Side-chain changes in a nanobody modeled against ribosomal silencing factor RsfS

The target was RsfS from Aquificota: METLEILKKIVEKAEEKKGEDIVALEIGKVSPIADYMIILSGSVPVHTRAICDNIIAGLKEYGVIPQHLEGYNEGRWIAIDYGDIMVNIFLPEIRDYYKLEWLWSDAPRVELDYKAAES

The starting binder was a 121-residue nanobody (VHH): QVQLVESGGGVVQPGRSLRLSCAASGFTYIYSFMGWYRQAPGKQRELVASISEKTGGTNYADSVKGRFTISRDNSKNTMYLQMNSLKPEDTAVYYCAKMEFRKGMLLDDYWGQGTQVTVSS

The site on the target comprised a largely aromatic, mostly helical stretch from Y97 to W104, the adjoining S105 and D106, a strand surface bearing H68, E70, W77, A79, D81 and M86, and loops around I33 and G83. At the outset, binder F33, M99 and F101 gathered around target L103, while binder L47 and N59 met target W102. Binder L106 and L107, in CDR3, lay against target W77.

Every structure and binding outcome here is a prediction drawn from a modeled interface, and none was measured. A script chose the changes, making each candidate from the running best. Residues are numbered sequentially along each chain, not by an antibody convention, and all changes were to the binder.

1. The first candidate carried K103R, at a CDR3 lysine that only grazed target I33. When K103R was modeled, the complex was destabilized. The arginine formed a salt bridge with target D81 and rested on M86, but binder L107 lost its packing against target W77 and Y98. Rearrangement of the loop may have cost more than the salt bridge returned.

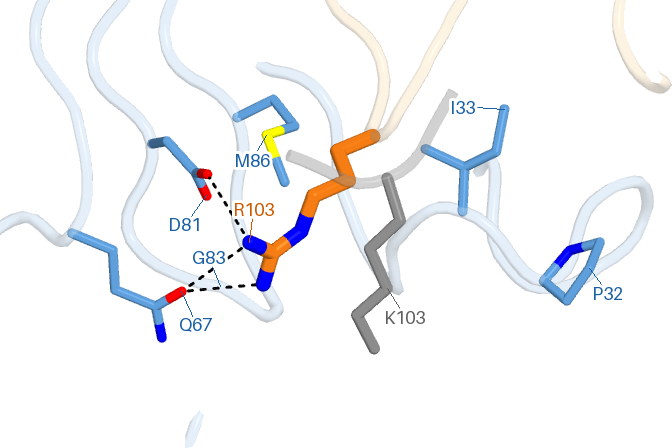
K103R, with the old side chain in gray, the new in orange, and target residues including I33, D81 and M86 in blue. In every panel, a dashed line is a polar contact in that particular model; the description keeps to bonds found in a majority of the models.

2. F101I/L106T altered a phenylalanine that lay against target L100, L103 and W104, and a leucine that covered target E70, W77 and A79. The variant was predicted to perform worse than the running best. It could not be placed reliably, so the loss of nonpolar bulk is only a plausible cause.

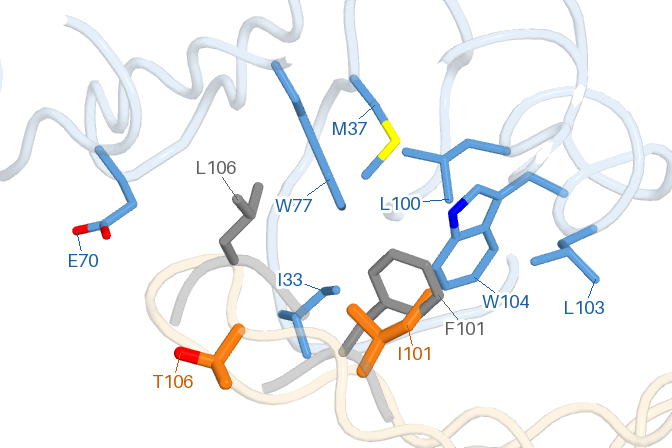
F101I/L106T near target E70, W77, L100 and W104.

3. F101H/L106V changed the same CDR3 pair, which met the target's helix and strands respectively. Predicted recognition of the target was poorer. No dependable binding geometry emerged. Histidine is more polar than phenylalanine and valine shorter than leucine, and either might have weakened the packing.

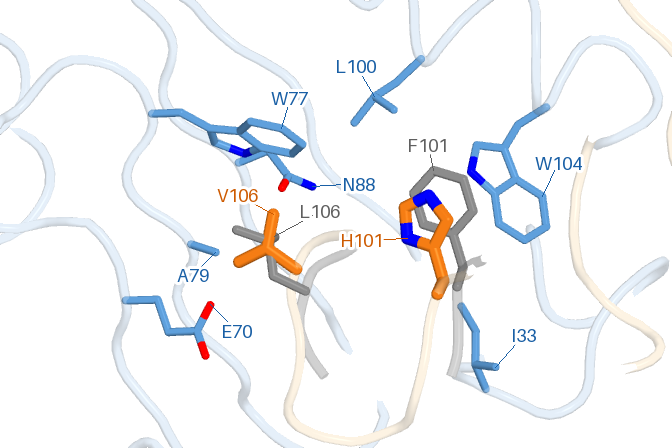
F101H/L106V near target W77, A79, L100 and W104.

4. L107D put aspartate in place of the leucine that rested on target W77 and Y98. Under this change, the computed affinity moved sharply downward. The model settled on no clear arrangement, but a carboxylate would probably be costly to strip of water beside these aromatic rings.

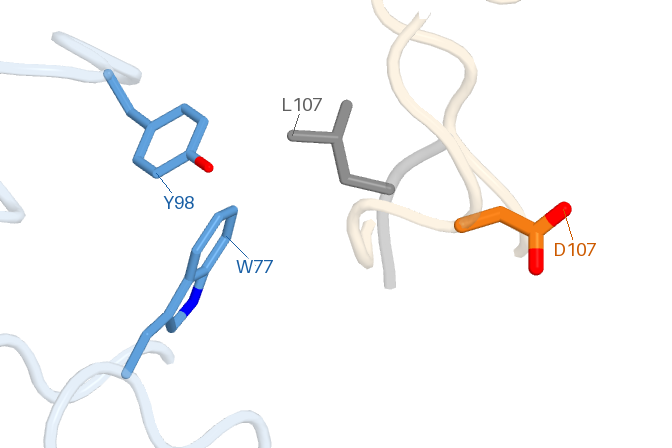
L107D beside target W77 and Y98.

5. R102L replaced a CDR3 arginine that made only glancing contact with target I33. It rendered the binder far less potent in the prediction and left its placement uncertain. The original contact did not explain so large a loss.

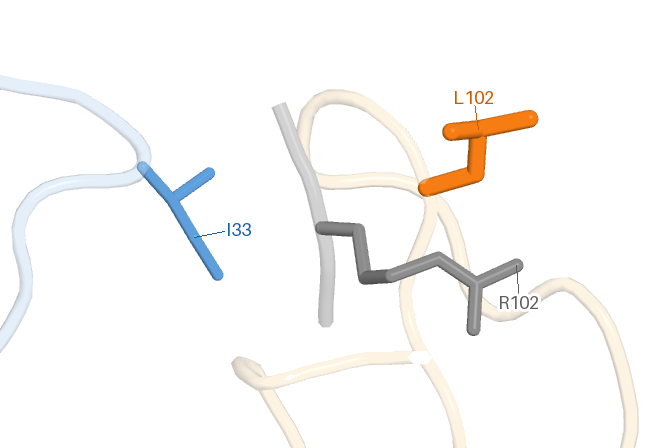
R102L beside target I33.

6. F101I/L107A shrank two side chains, the first lying on target L100, L103 and W104 and the second on W77 and Y98. Next to the running best, the variant was expected to bind far worse. No trustworthy complex was obtained, though thinning two hydrophobic contacts together was a likely reason.

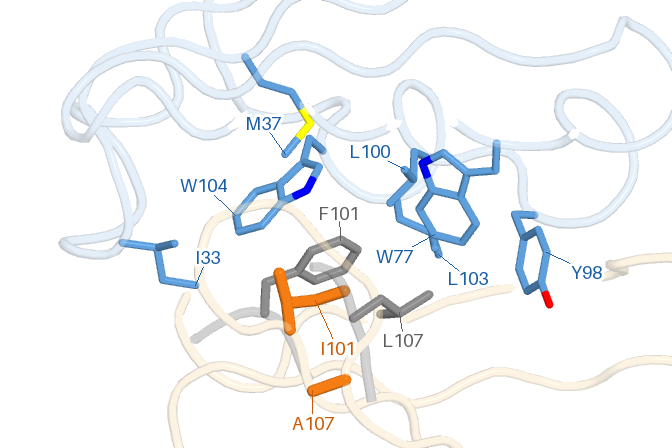
F101I/L107A among target W77, Y98, L100 and W104.

7. Y31L exchanged the CDR1 tyrosine that leaned on target S31 and P32. When it was modeled, the complex became less stable. Leucine kept target S31 and reached W104 but gave up P32, while binder K54 came against target V30. The broad tyrosine ring may have fitted this target loop better.

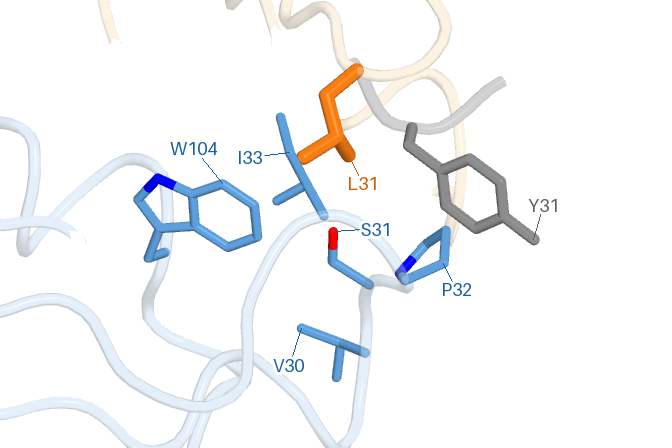
Y31L with target V30, S31, P32 and W104.

8. Y31F/F33Y/N59D/F101H involved every CDR. Binder Y31 had touched target S31 and P32, binder F33 and F101 had shared target L103 and W104, and binder N59 had hydrogen-bonded to target S105 and the W102 backbone. The modeled variant performed far worse than the running best. Its orientation was unresolved, and no single change could be blamed.

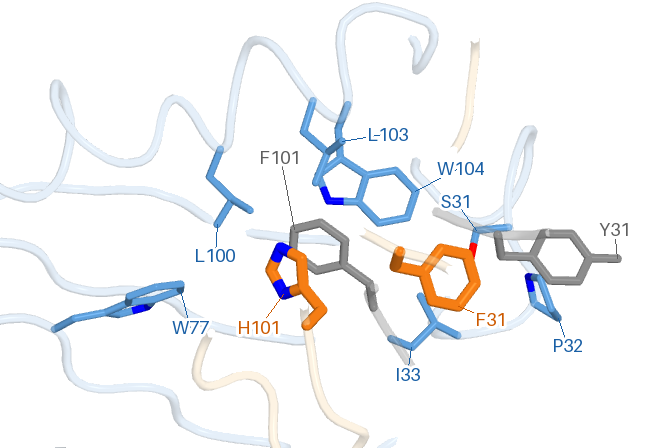
F101H and Y31F near target S31, P32, L100 and W104.

9. In F33I/T55V/N59E/D109F, the old phenylalanine had lain on target L103 and W104, the threonine had hydrogen-bonded to D106, the asparagine had held W102 and S105, and the aspartate had brushed Y98. Predicted recognition was much poorer. Disruption of the CDR2 hydrogen bonds may have contributed, although there was no reliable structure to show it.

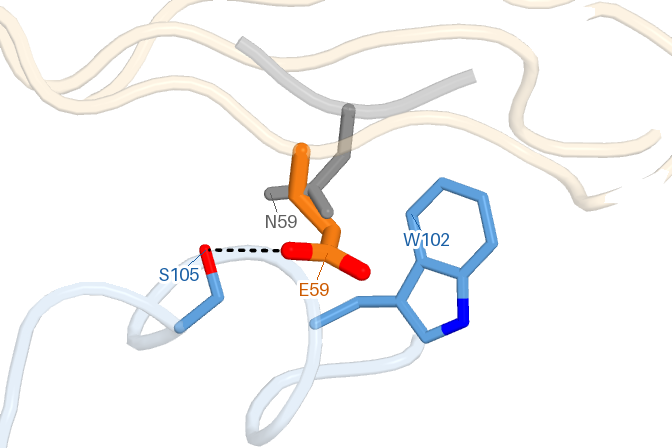
N59E beside target W102 and S105.

10. K103Q/D109L removed two CDR3 charges that sat at the margins of target I33 and Y98, respectively. Under these changes, the predicted affinity fell. The binding mode was undetermined, and such faint original contacts offered little explanation.

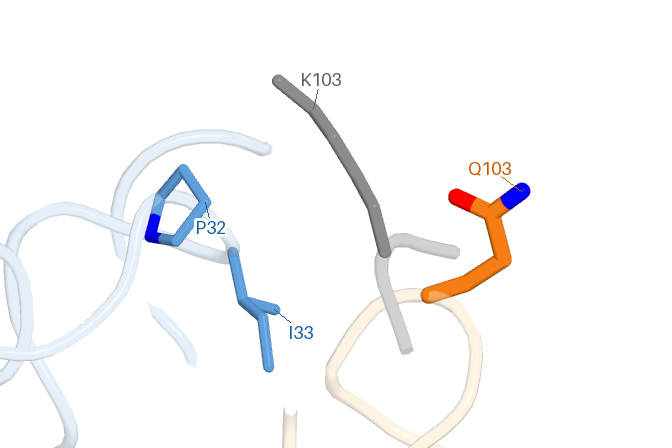
K103Q beside target P32 and I33.

11. Y29F/N59S/K103Q/L106V changed the tyrosine and lysine that skimmed target I33, the asparagine bonded to target W102 and S105, and the leucine on the target's strands. Together they rendered the binder far less potent in the model, which found no convincing fit. Shorter side chains at 59 and 106 may have fallen short of their partners.

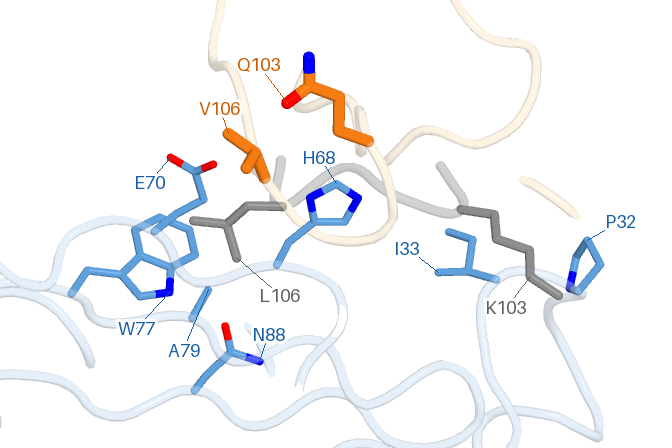
L106V and K103Q near target I33, E70, W77 and A79.

12. I30S/L107P altered a CDR1 isoleucine with no lasting target contact and the leucine on target W77 and Y98. Next to the running best, the variant was predicted to bind about equally well, and it was not retained. Proline kept target W77 but not Y98, and binder F101 lost target L103. A compact nonpolar ring apparently served where aspartate had not.

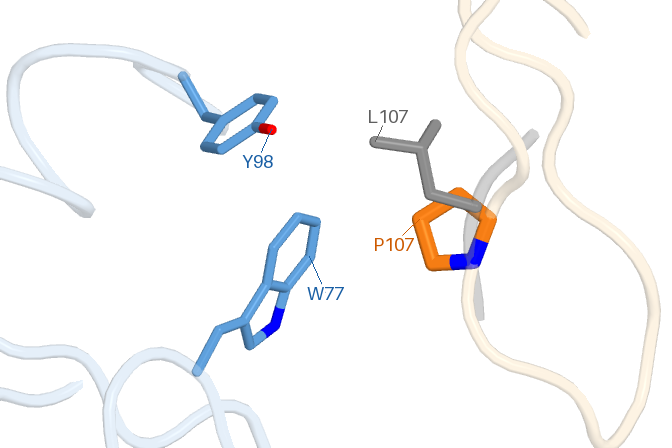
L107P beside target W77 and Y98.

13. Y31W/G57R/N59V/K103Y replaced the tyrosine on target S31 and P32, a glycine just reaching target D106, the asparagine on target W102 and S105, and the lysine near target I33. When this set was modeled, the complex was strongly destabilized, and its geometry was unreliable. Valine cannot make the side-chain hydrogen bonds of asparagine, but the added bulk elsewhere could also have been responsible.

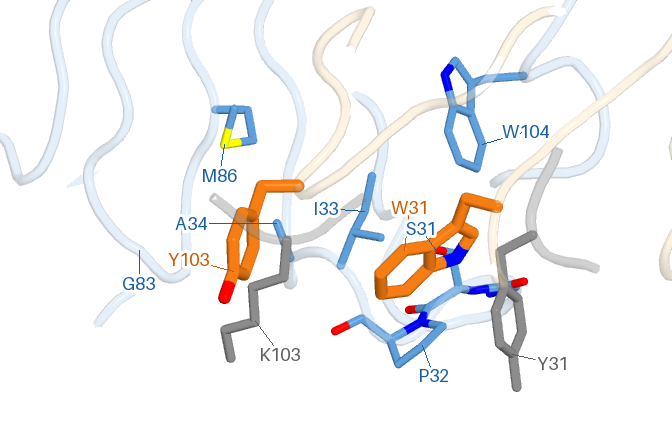
Y31W and K103Y, with the variant laid onto the earlier design's pose, near target S31, P32, I33 and M86.

14. M105E/L107V changed a methionine that scarcely met target M86 and the leucine on target W77 and Y98. The variant was computed to perform far worse than the running best. New contacts could not be assigned. Repulsion between the glutamate and target E70 or D81 was conceivable, as was a poor fit of valine.

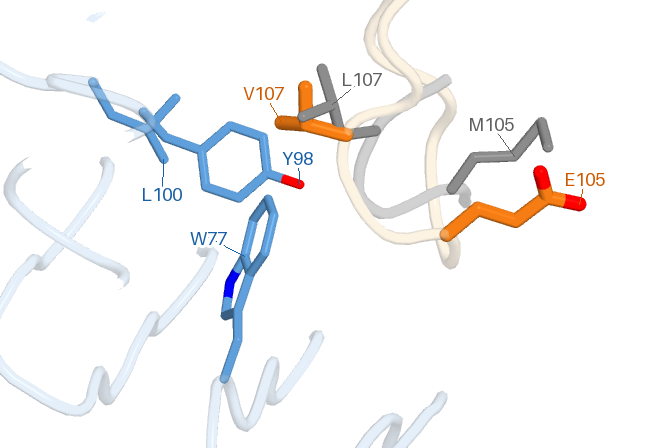
M105E/L107V near target W77, Y98 and L100.

15. D109E lengthened, by one methylene, the CDR3 aspartate that had brushed target Y98. Predicted recognition was better, and this candidate replaced the starting design as the running best. The glutamate hydrogen-bonded to target Y98, probably owing to its longer reach. The binder also shifted, so that its framework Y37 packed against target Y97 and bonded to that residue's backbone, and its F101 met target W77. Packing by binder Y31, F33 and T55 on target S31, W104 and V30, respectively, was lost.

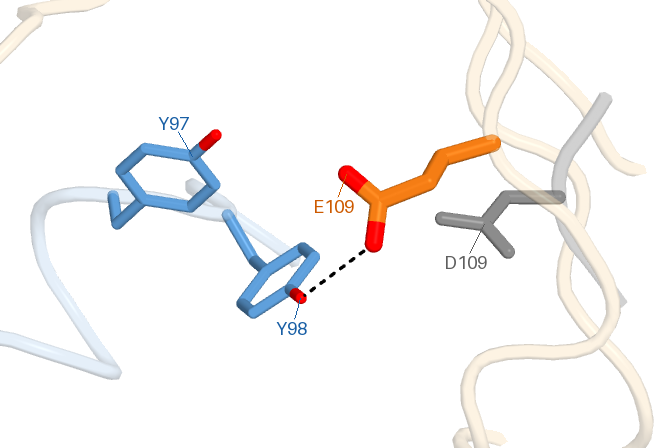
D109E beside target Y97 and Y98.

16. K103R was next made on the D109E background, where the lysine lay against target I33 and M86 and formed a salt bridge with D81. Under this change, the predicted affinity moved downward. Arginine kept the salt bridge and the M86 contact, and hydrogen-bonded to the backbone of target I33 and G83, though it no longer packed against I33. These contacts did not clearly account for the decline.

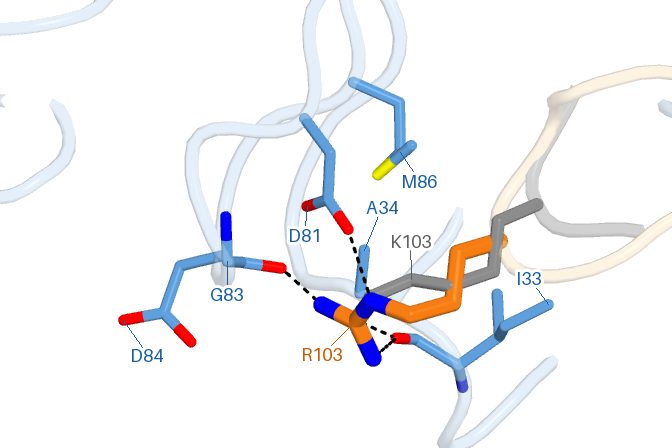
K103R with target I33, D81, G83 and M86.

17. M105R/L107P replaced a methionine that now rested on target E70 and A79 and a leucine that no longer held any steady contact. The pair rendered the binder more potent in the prediction and was carried forward with D109E. Proline lay against target W77, whereas arginine only skirted H68, E70 and M86. The binder shifted again, restoring the packing of its Y31, F33 and T55 on target S31, W104 and V30. It gave up the Y37 hydrogen bond, along with packing by its Y31 on target I33 and its F101 on target W77. The gain may have come from this reseating, and could not be assigned to either change alone.

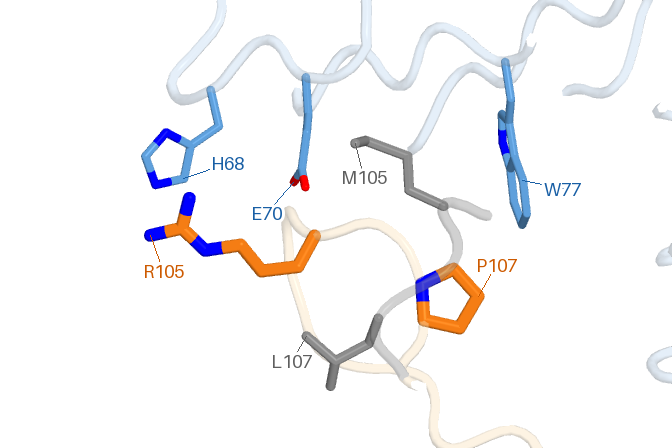
M105R/L107P, with the old binder laid onto the new pose, near target H68, E70 and W77.

18. Y31G/R105L/L106D/P107N removed the tyrosine on target S31 and P32 and rewrote the segment facing the target's strands. There the arginine had made light contact, the leucine had covered target E70, W77 and A79 while its backbone bonded to E70, and the proline had met W77. Next to the running best, the variant was predicted to bind far worse. It had no well-defined position, but polar side chains at 106 and 107 probably suited target W77 poorly.

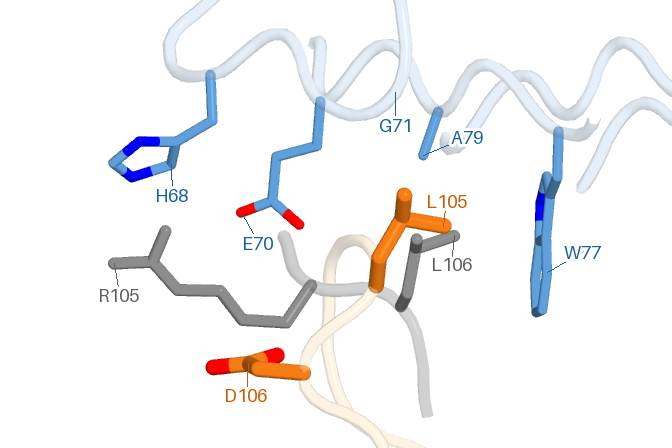
R105L and L106D near target H68, E70, W77 and A79.

19. I30G/G57H/M99L/K103R changed an isoleucine without a steady partner, the glycine at the edge of target D106, a methionine then on target Y98, and a lysine bonded to the backbone of target G83. When these were modeled, the complex was stabilized, and all were kept. Histidine hydrogen-bonded to target S105 and lay against D106. Arginine bonded to the backbone of target P32, I33 and G83 and rested on I33. Binder G30 remained without steady contact, and L99 only grazed target Y98 and L103. The new polar contacts plausibly helped, but no change was isolated, and K103R alone had twice been unfavorable.

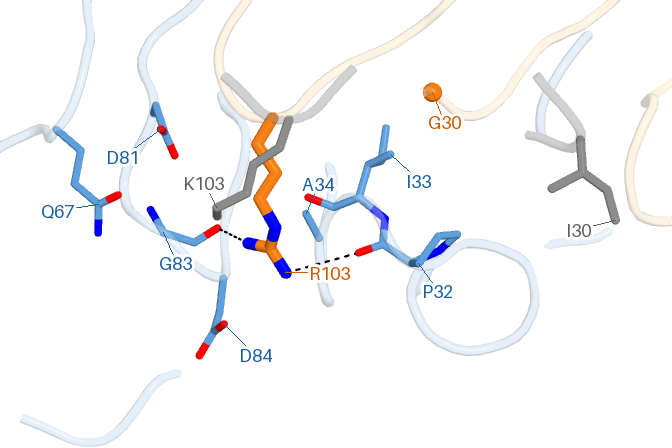
K103R and I30G near target P32, I33, D81 and G83.

The best design overall was I30G/G57H/M99L/K103R/M105R/L107P/D109E. It was predicted to bind far better than the start, with moderate confidence in the modeled interface.

Its sequence was: QVQLVESGGGVVQPGRSLRLSCAASGFTYGYSFMGWYRQAPGKQRELVASISEKTGHTNYADSVKGRFTISRDNSKNTMYLQMNSLKPEDTAVYYCAKLEFRRGRLPDEYWGQGTQVTVSS

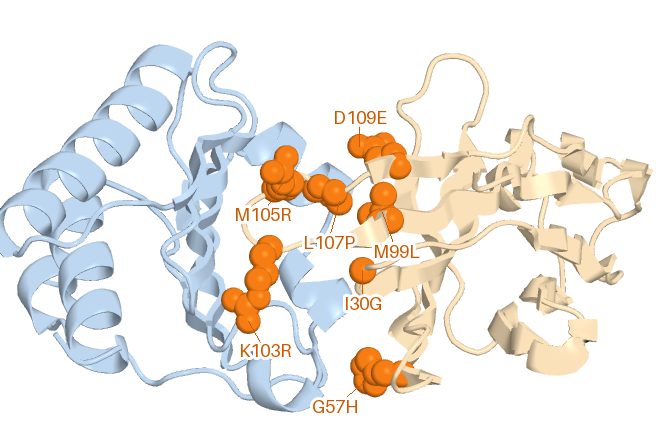
The whole final complex, with the target in pale blue, the binder in pale orange, and side chains that differ from the start as orange spheres.

Taken together, the predictions favored a nonpolar center bordered by hydrogen bonds. Aromatic F33 and F101 of the binder covered the target helix around L100, L103 and W104, binder L47 and S50 met target W102, and binder Y31 lay by target V30 and S31. On the strands, target W77 was served by leucine at binder position 106 and proline or leucine at 107. At the border, the models favored glutamate at 109, long enough to reach target Y98 and the only change shown to help by itself. The best design also presented polar T55, H57 and N59 to target W102, S105 and D106, while its arginines at 103 and 105 were favored only in company with other changes.

The predictions argued against aspartate at binder position 107 and leucine at 31 or 102, each tested alone. Less directly, because the changes came in groups, they argued against smaller or more polar residues at 101 and 106 and against replacing N59. Contacts alone were an incomplete guide, since a new salt bridge accompanied one predicted loss and replacing the lightly engaged binder R102 produced a large one.